User: How can a small helical binder cover a patch of greasy side chains that has charged groups around its rim? The target is the RNA-binding protein KhpB N-terminal domain-containing protein from Helicobacter, and the binder has 65 residues.

Target: MKKISATTLQEALQKASVVFECSVAEIEYEIVSEPSSGFLGIGRRDAVIVARKKDIQPTEVRNQQQPKDQKVEKHIREKNRAFEKCDGIEQNFFKQPDGEIEEDIRRQVLNLFALLPYEIGDIKVQIGHQQSVNLEFVGNDCGLLIGEKGYRYSAIYHILSIWLKKEYDLNLRLEIADFLKNKEKKIEEYLEENFDRMSSRGTFQTKPFDQVSVYLALKRFRAAIPHRYIVSKPLSENESIIVINDFKGK

Starting binder: MDEEEFEELLRAARELAGDNELKRMAIELMAEFYRDALEQGEDSAAVIKLFRRVIRRMREALRRR

Modelled complex:
Amino acid sequence: MKKISATTLQEALQKASVVFECSVAEIEYEIVSEPSSGFLGIGRRDAVIVARKKDIQPTEVRNQQQPKDQKVEKHIREKNRAFEKCDGIEQNFFKQPDGEIEEDIRRQVLNLFALLPYEIGDIKVQIGHQQSVNLEFVGNDCGLLIGEKGYRYSAIYHILSIWLKKEYDLNLRLEIADFLKNKEKKIEEYLEENFDRMSSRGTFQTKPFDQVSVYLALKRFRAAIPHRYIVSKPLSENESIIVINDFKGK
Amino acid sequence: MDEEEFEELLRAARELAGDNELKRMAIELMAEFYRDALEQGEDSAAVIKLFRRVIRRMREALRRR
């Protein structure tokens, strides 16, 4: 096991992946010191982790939480929501009209960006199915919010996603100047062109993806070929590949 | 020089935000955008001026709580 420090937890994990020559998913780690690079207000502090490469190749299920427990818990929650809907007037207050929630989110995000030195034309907010919310930034200067290789987009997504999940229990889909749509289109084209190889037995490695693209591609590929072992492997600070394998022991 | 000034401004902004979630989000975005601006070769002194403007706006928003 090695002690690794960096300015952020993500950077510490990426340093560990280089040290052990494996993907971040193959690293077992414990946080010794949480990073305080100034997000939450008190003093600057590096992230410190104690990490090692996993000795036993885990199934995807263990690293991403046990699906059985999550599946059972989701079913119970869905049943509980049905009972709460039948509880009367108080459920109506908890279930605000989507339009009021959408406007509340829109106003708060506009207030957030009024603190920043970027001009935002408008923000479209639409609550969708399955506890989702679409936020679309529109206007003349929205492209500036993407940043080089999507760095600013990723920061905005991360911060807003945590806030929306905490305050509204909503899962964010963020669109800035068609950035997300263009990335998804390219990933879909890549999947179509390579589907036979990716779904077949044996090892497949993708082309390099940037940070936003690797996140989107992992989600899309896992949905398309759920029976394959799919993980990312960093190539650099800004690029990763996706490795698709057979599950071991079969 | 400018990097030290930025770190002091960031520390002060974090203290000003306290438990206000909107201002904490603005601070994190600003820190990430500062790093990106330096990678794009922007003048660090100009970026620091923008940062001071953000702090001023946060102080005004804290008074309105």

Advisor: It has to bury nonpolar surface without stranding charges away from water. At the start, its second and third helices lie against the target. All structures and outcomes here are computed predictions, not assay results. Each step is compared with the best design so far, the reference.

User: The first step is L22A with F33P, both in helix 2. Binder L22 rests on target Q108, N111 and L112, and F33 on target Y118, R152 and I156. Is predicted binding lower or higher afterward?

Advisor: Far lower, and no reliable pose emerges. Proline probably disrupts the helix while removing an aromatic contact, and alanine offers less surface than leucine. Their effects can't be separated. The start remains the reference.

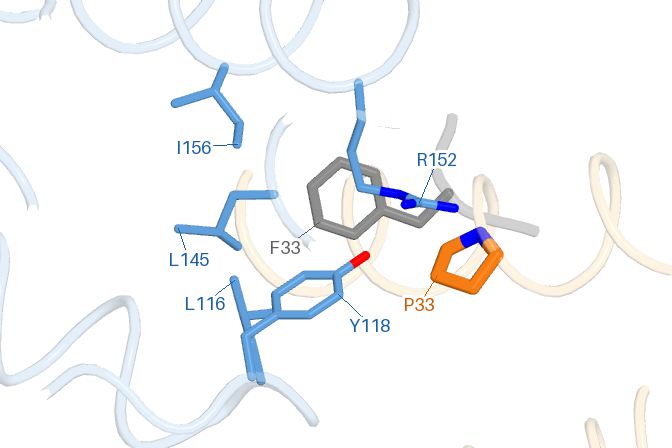
Binder F33P near target L116, Y118, R152 and I156, with the old side chain gray, the new one orange and target residues blue. Here and below, any dashes link polar atoms that lie close in one sampled model; only those that persist from model to model count as bonds in the text.

User: Binder R24, in helix 2, has no lasting contact, and R53, in helix 3, grazes target P117. Does binding get worse or better with R24Y and R53I?

Advisor: Most likely neither, by the prediction. Neither new residue holds onto the target, the pose shifts, and binder L22 and L29 lose some packing. The arginines seem dispensable, but the reference stays.

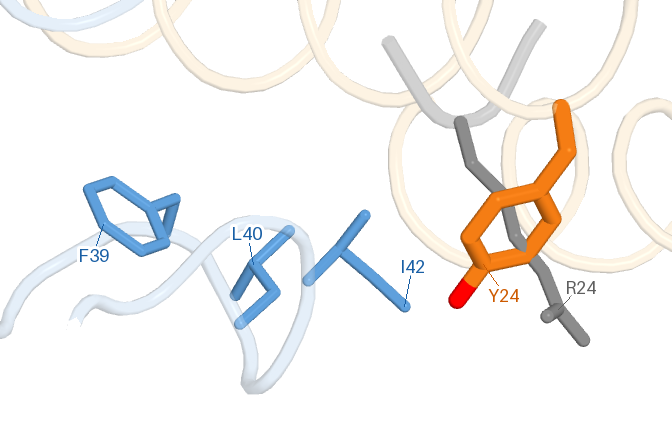
Binder R24Y with target F39, L40 and I42.

User: In helix 2, binder E21 lies on target W163, near the like-charged E167, while L22 meets target Q108, N111 and L112. Tell me if E21Q with L22R compromises binding.

Advisor: Yes, predicted binding is compromised, so both changes are dropped. The pose is too uncertain to give contacts. Arginine may be a poor neighbor for the target's nonpolar L112, though E21Q could also contribute.

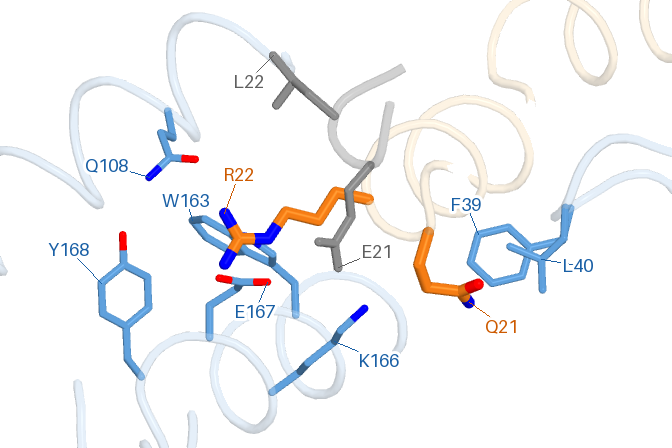
Binder L22R and E21Q, overlaid on the earlier pose, with target residues including Q108, W163, K166 and E167.

User: Binder L50, in helix 3, sits against target P117. Does L50A improve recognition of the target?

Advisor: No; modelled recognition is about the same. Alanine loses P117, the pose moves, and binder L29, R57 and M58 each give up a contact. Those losses don't explain the level result, but leucine appears unnecessary here. The reference is unchanged.

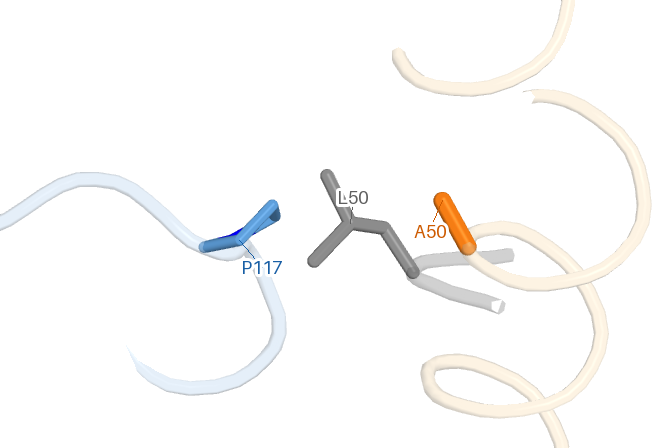
Binder L50A with target P117.

User: Binder E39, in helix 2, makes no steady contact. Assess whether E39K damages binding.

Advisor: It doesn't; computed binding is stable. The lysine just brushes target L40, while binder L22 and L29 lose some packing. The reversed charge probably stays mostly in water. It isn't carried forward.

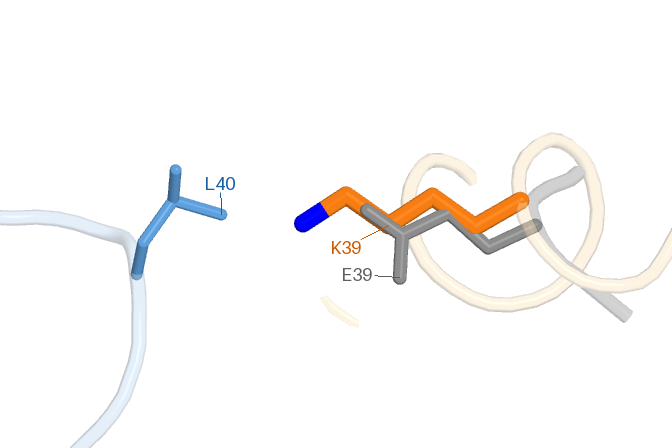
Binder E39K with target L40, the old binder overlaid on the new pose.

User: Next come L22I and I27V in helix 2. Binder L22 touches target Q108, N111 and L112, and I27 has no regular partner there. Is binding lower or higher?

Advisor: Higher in the prediction, and this becomes the reference. I22 meets the same residues, and V27 stays off the target. Isoleucine remains nonpolar but branches nearer the backbone, which may fit better, or valine may adjust the binder's own packing. The contacts don't settle it.

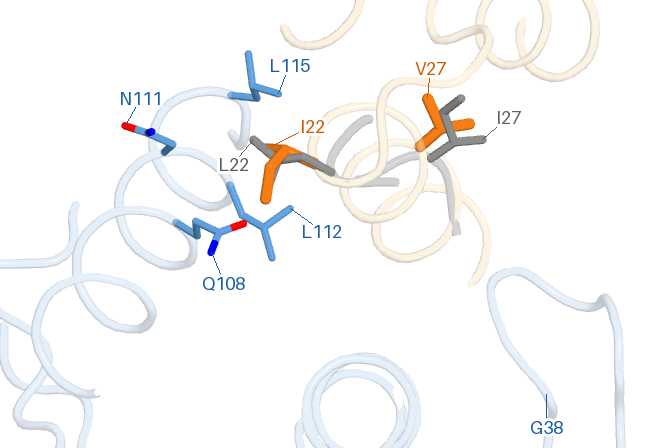
Binder L22I and I27V with target G38, Q108, N111, L112 and L115.

User: Binder A12, in helix 1, doesn't engage the target. Does binding get worse or better with A12E?

Advisor: Neither is expected. The glutamate also finds no partner, presumably because it lies outside the interface. The reference keeps alanine.

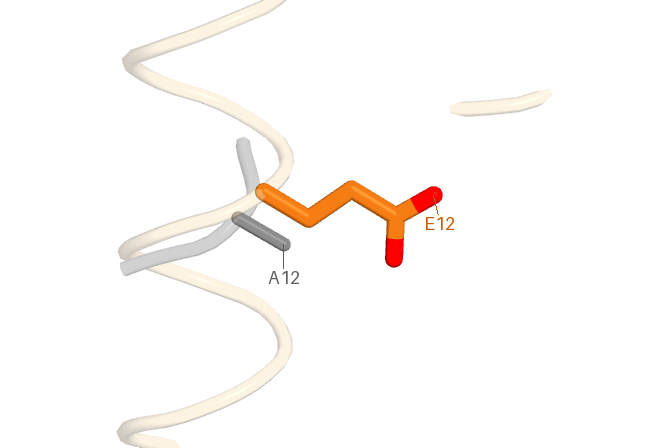
Binder A12E, with no target residue close enough to be drawn.

User: In the reference's helix 2, E32 leans on target A155 and Q40 on target E148. Tell me if E32F with Q40R compromises binding.

Advisor: No, predicted binding is intact. In a shifted pose, F32 covers target Y151 and A155, while R40 touches target E148 but approaches the positive R152. Added packing and charge repulsion might cancel, or both may matter little. Neither change is kept.

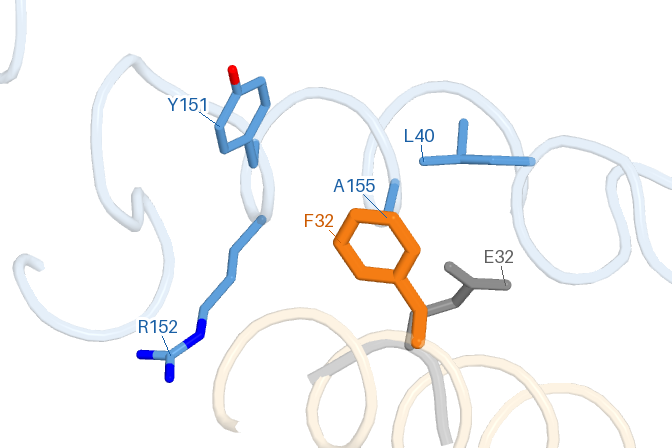
Binder E32F with target L40, Y151, R152 and A155.

User: Binder Q40 still touches target E148, and L50 target P117. Does Q40Y with L50Q confer improved recognition?

Advisor: Yes, modelled recognition improves, and both enter the reference. Y40 lies against target Y151, and Q50 retains P117. Contact between aromatic rings may help, as may a polar side chain at 50, but neither is tested alone.

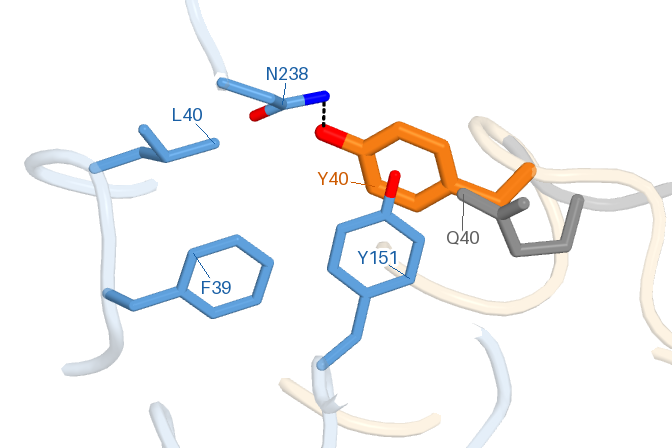
Binder Q40Y with target F39, L40, Y151 and N238, the old binder overlaid on the new pose.

User: Binder E28, in helix 2, skims target I159, and Q50 rests on target P117. Assess whether E28N with Q50V damages binding.

Advisor: It does; computed binding suffers, and the reference stands. N28 and V50 keep those same contacts, so the cause isn't evident. One possibility is a less stable fold, since both residues favor helices less than those they replace.

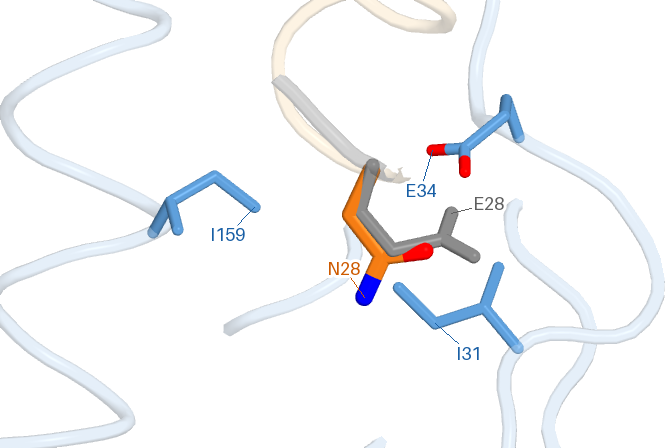
Binder E28N with target I31, E34 and I159, the old binder overlaid on the new pose.

User: Binder E39 has no steady partner in this reference either. Is binding lower or higher after E39K here?

Advisor: Neither; the prediction is essentially the same. K39 makes no lasting contact, and elsewhere binder R24 nears the like-charged target K166. Charge at 39 again seems unimportant, and glutamate stays.

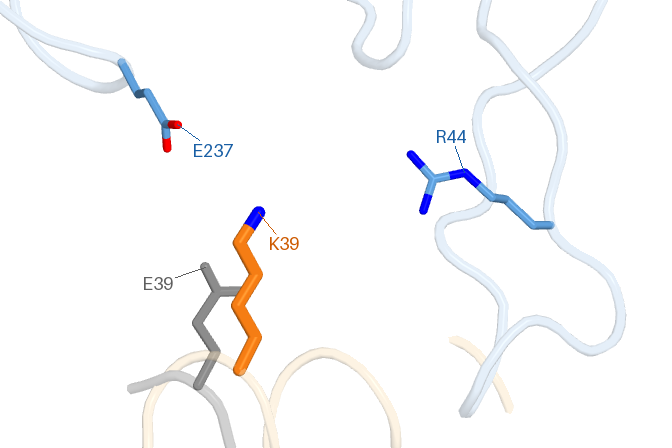
Binder E39K with target R44 and E237.

User: Binder E32 contacts target A155, and Y40 target Y151. Does binding get worse or better with E32A and Y40F?

Advisor: Most likely neither, as modelled. A32 hardly reaches A155, while F40 holds Y151. This suggests that neither the glutamate nor the tyrosine's hydroxyl is essential. The reference doesn't change.

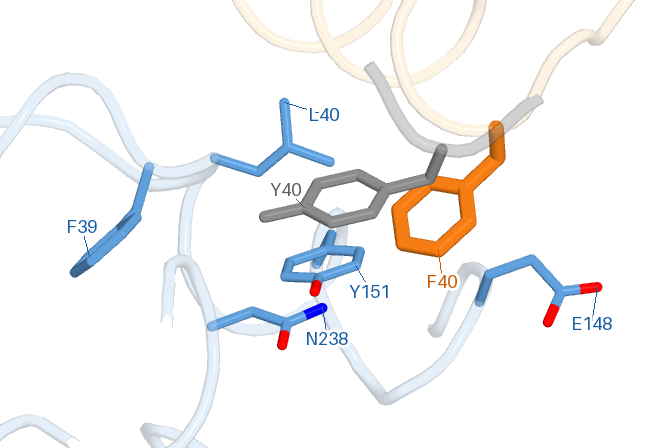
Binder Y40F with target F39, L40, E148, Y151 and N238.

User: Binder K23, in helix 2, grazes target L115, and Q50 sits on target P117. Tell me if K23Y with Q50E compromises binding.

Advisor: It doesn't; the pair strengthens predicted binding and joins the reference. Y23 settles onto L115. E50 lies against target P117 and Y118, hydrogen bonds to Y118 and forms a salt bridge with target R152. The ring plausibly covers greasy surface while the carboxylate complements the polar rim, though their shares are unknown.

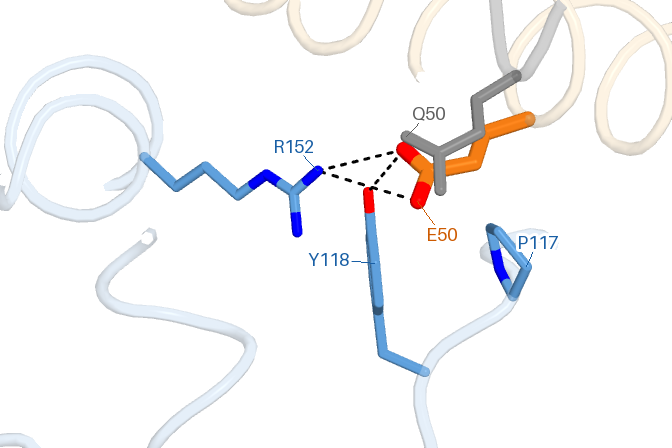
Binder Q50E with target P117, Y118 and R152.

User: Binder Y23 now covers target L115, and L29, in the middle of helix 2, meets target A155, I156 and I159. Does Y23E with L29F improve recognition?

Advisor: No, predicted recognition worsens greatly, and both are discarded. E23 still touches L115. F29 keeps leucine's partners and adds target L112 and L160, while binder E32 loses its contact with target H158. Touching more residues need not mean fitting better: the ring may crowd the site, the new charge may be costly beside L115, or both.

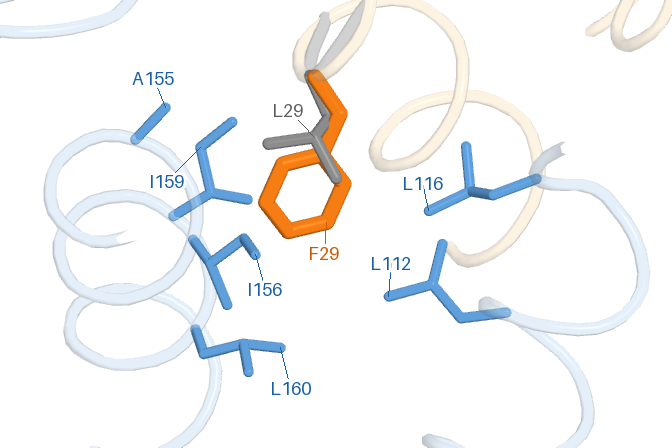
Binder L29F with target L112, L116, A155, I156, I159 and L160, the old binder overlaid on the new pose.

User: With binder L29 still against target A155, I156 and I159, assess whether L29I damages binding.

Advisor: It doesn't; computed binding improves, and the change is kept. I29 contacts target L112 and I159. Binder E28 now rests on I159 too, while E21 leaves target W163. This lone change earns the credit, and since the two side chains are the same size, shape is the likely reason.

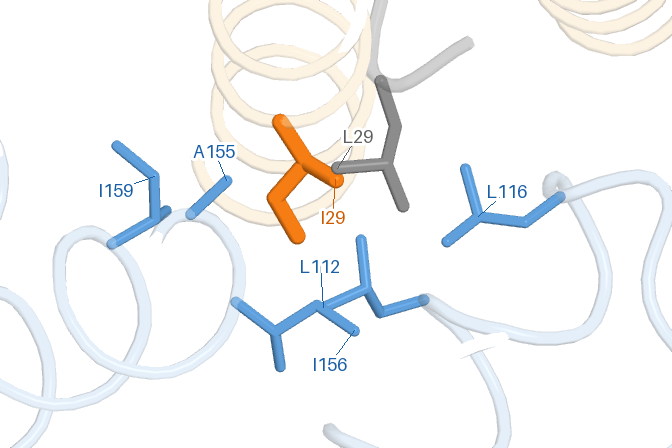
Binder L29I with target L112, L116, A155, I156 and I159.

User: Which design is best overall?

Advisor: The one carrying L22I, K23Y, I27V, L29I, Q40Y and L50E. Its predicted binding is far better than the start's, and its interface is modelled with confidence.

Final binder: MDEEEFEELLRAARELAGDNEIYRMAVEIMAEFYRDALEYGEDSAAVIKEFRRVIRRMREALRRR

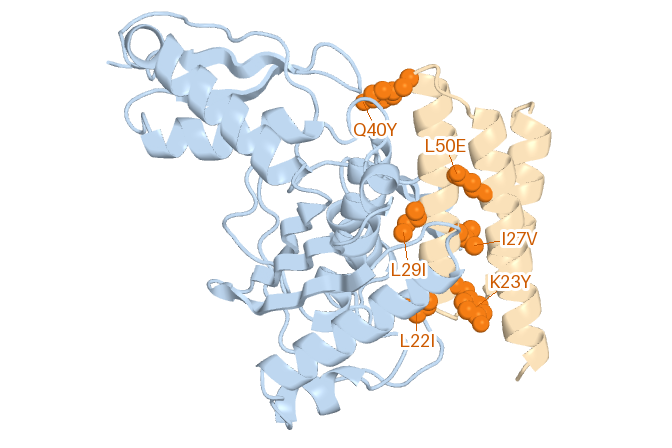
The final complex, with the target pale blue, the binder pale orange and side chains that differ from the start as orange spheres.

User: What does this target want from a binder?

Advisor: The predictions favor a closely fitted nonpolar stripe on helix 2. Binder I22, M25, A26, I29, M30 and F33 cover target L112, L115, L116, Y118, I156, I159 and W163. From helix 3, V54 and M58 extend that cover, and R57 hydrogen bonds to the target backbone at A114 and L116. Isoleucine at 29 has the most direct support, while several of these positions are never varied.

Changes made in pairs point to isoleucine at binder position 22, aromatic rings at 23 and 40 against target L115 and Y151, and glutamate at 50 facing target Y118 and R152. The substitutions tried at binder positions 12, 24, 32, 39 and 53 appear to matter little.

The predictions disfavor proline within helix 2, a tiny or charged residue at 22, a bulky ring at 29 alongside an acid at 23, and asparagine at 28 alongside valine at 50. Each of those warnings rests on a paired change, so no single residue can take all the blame.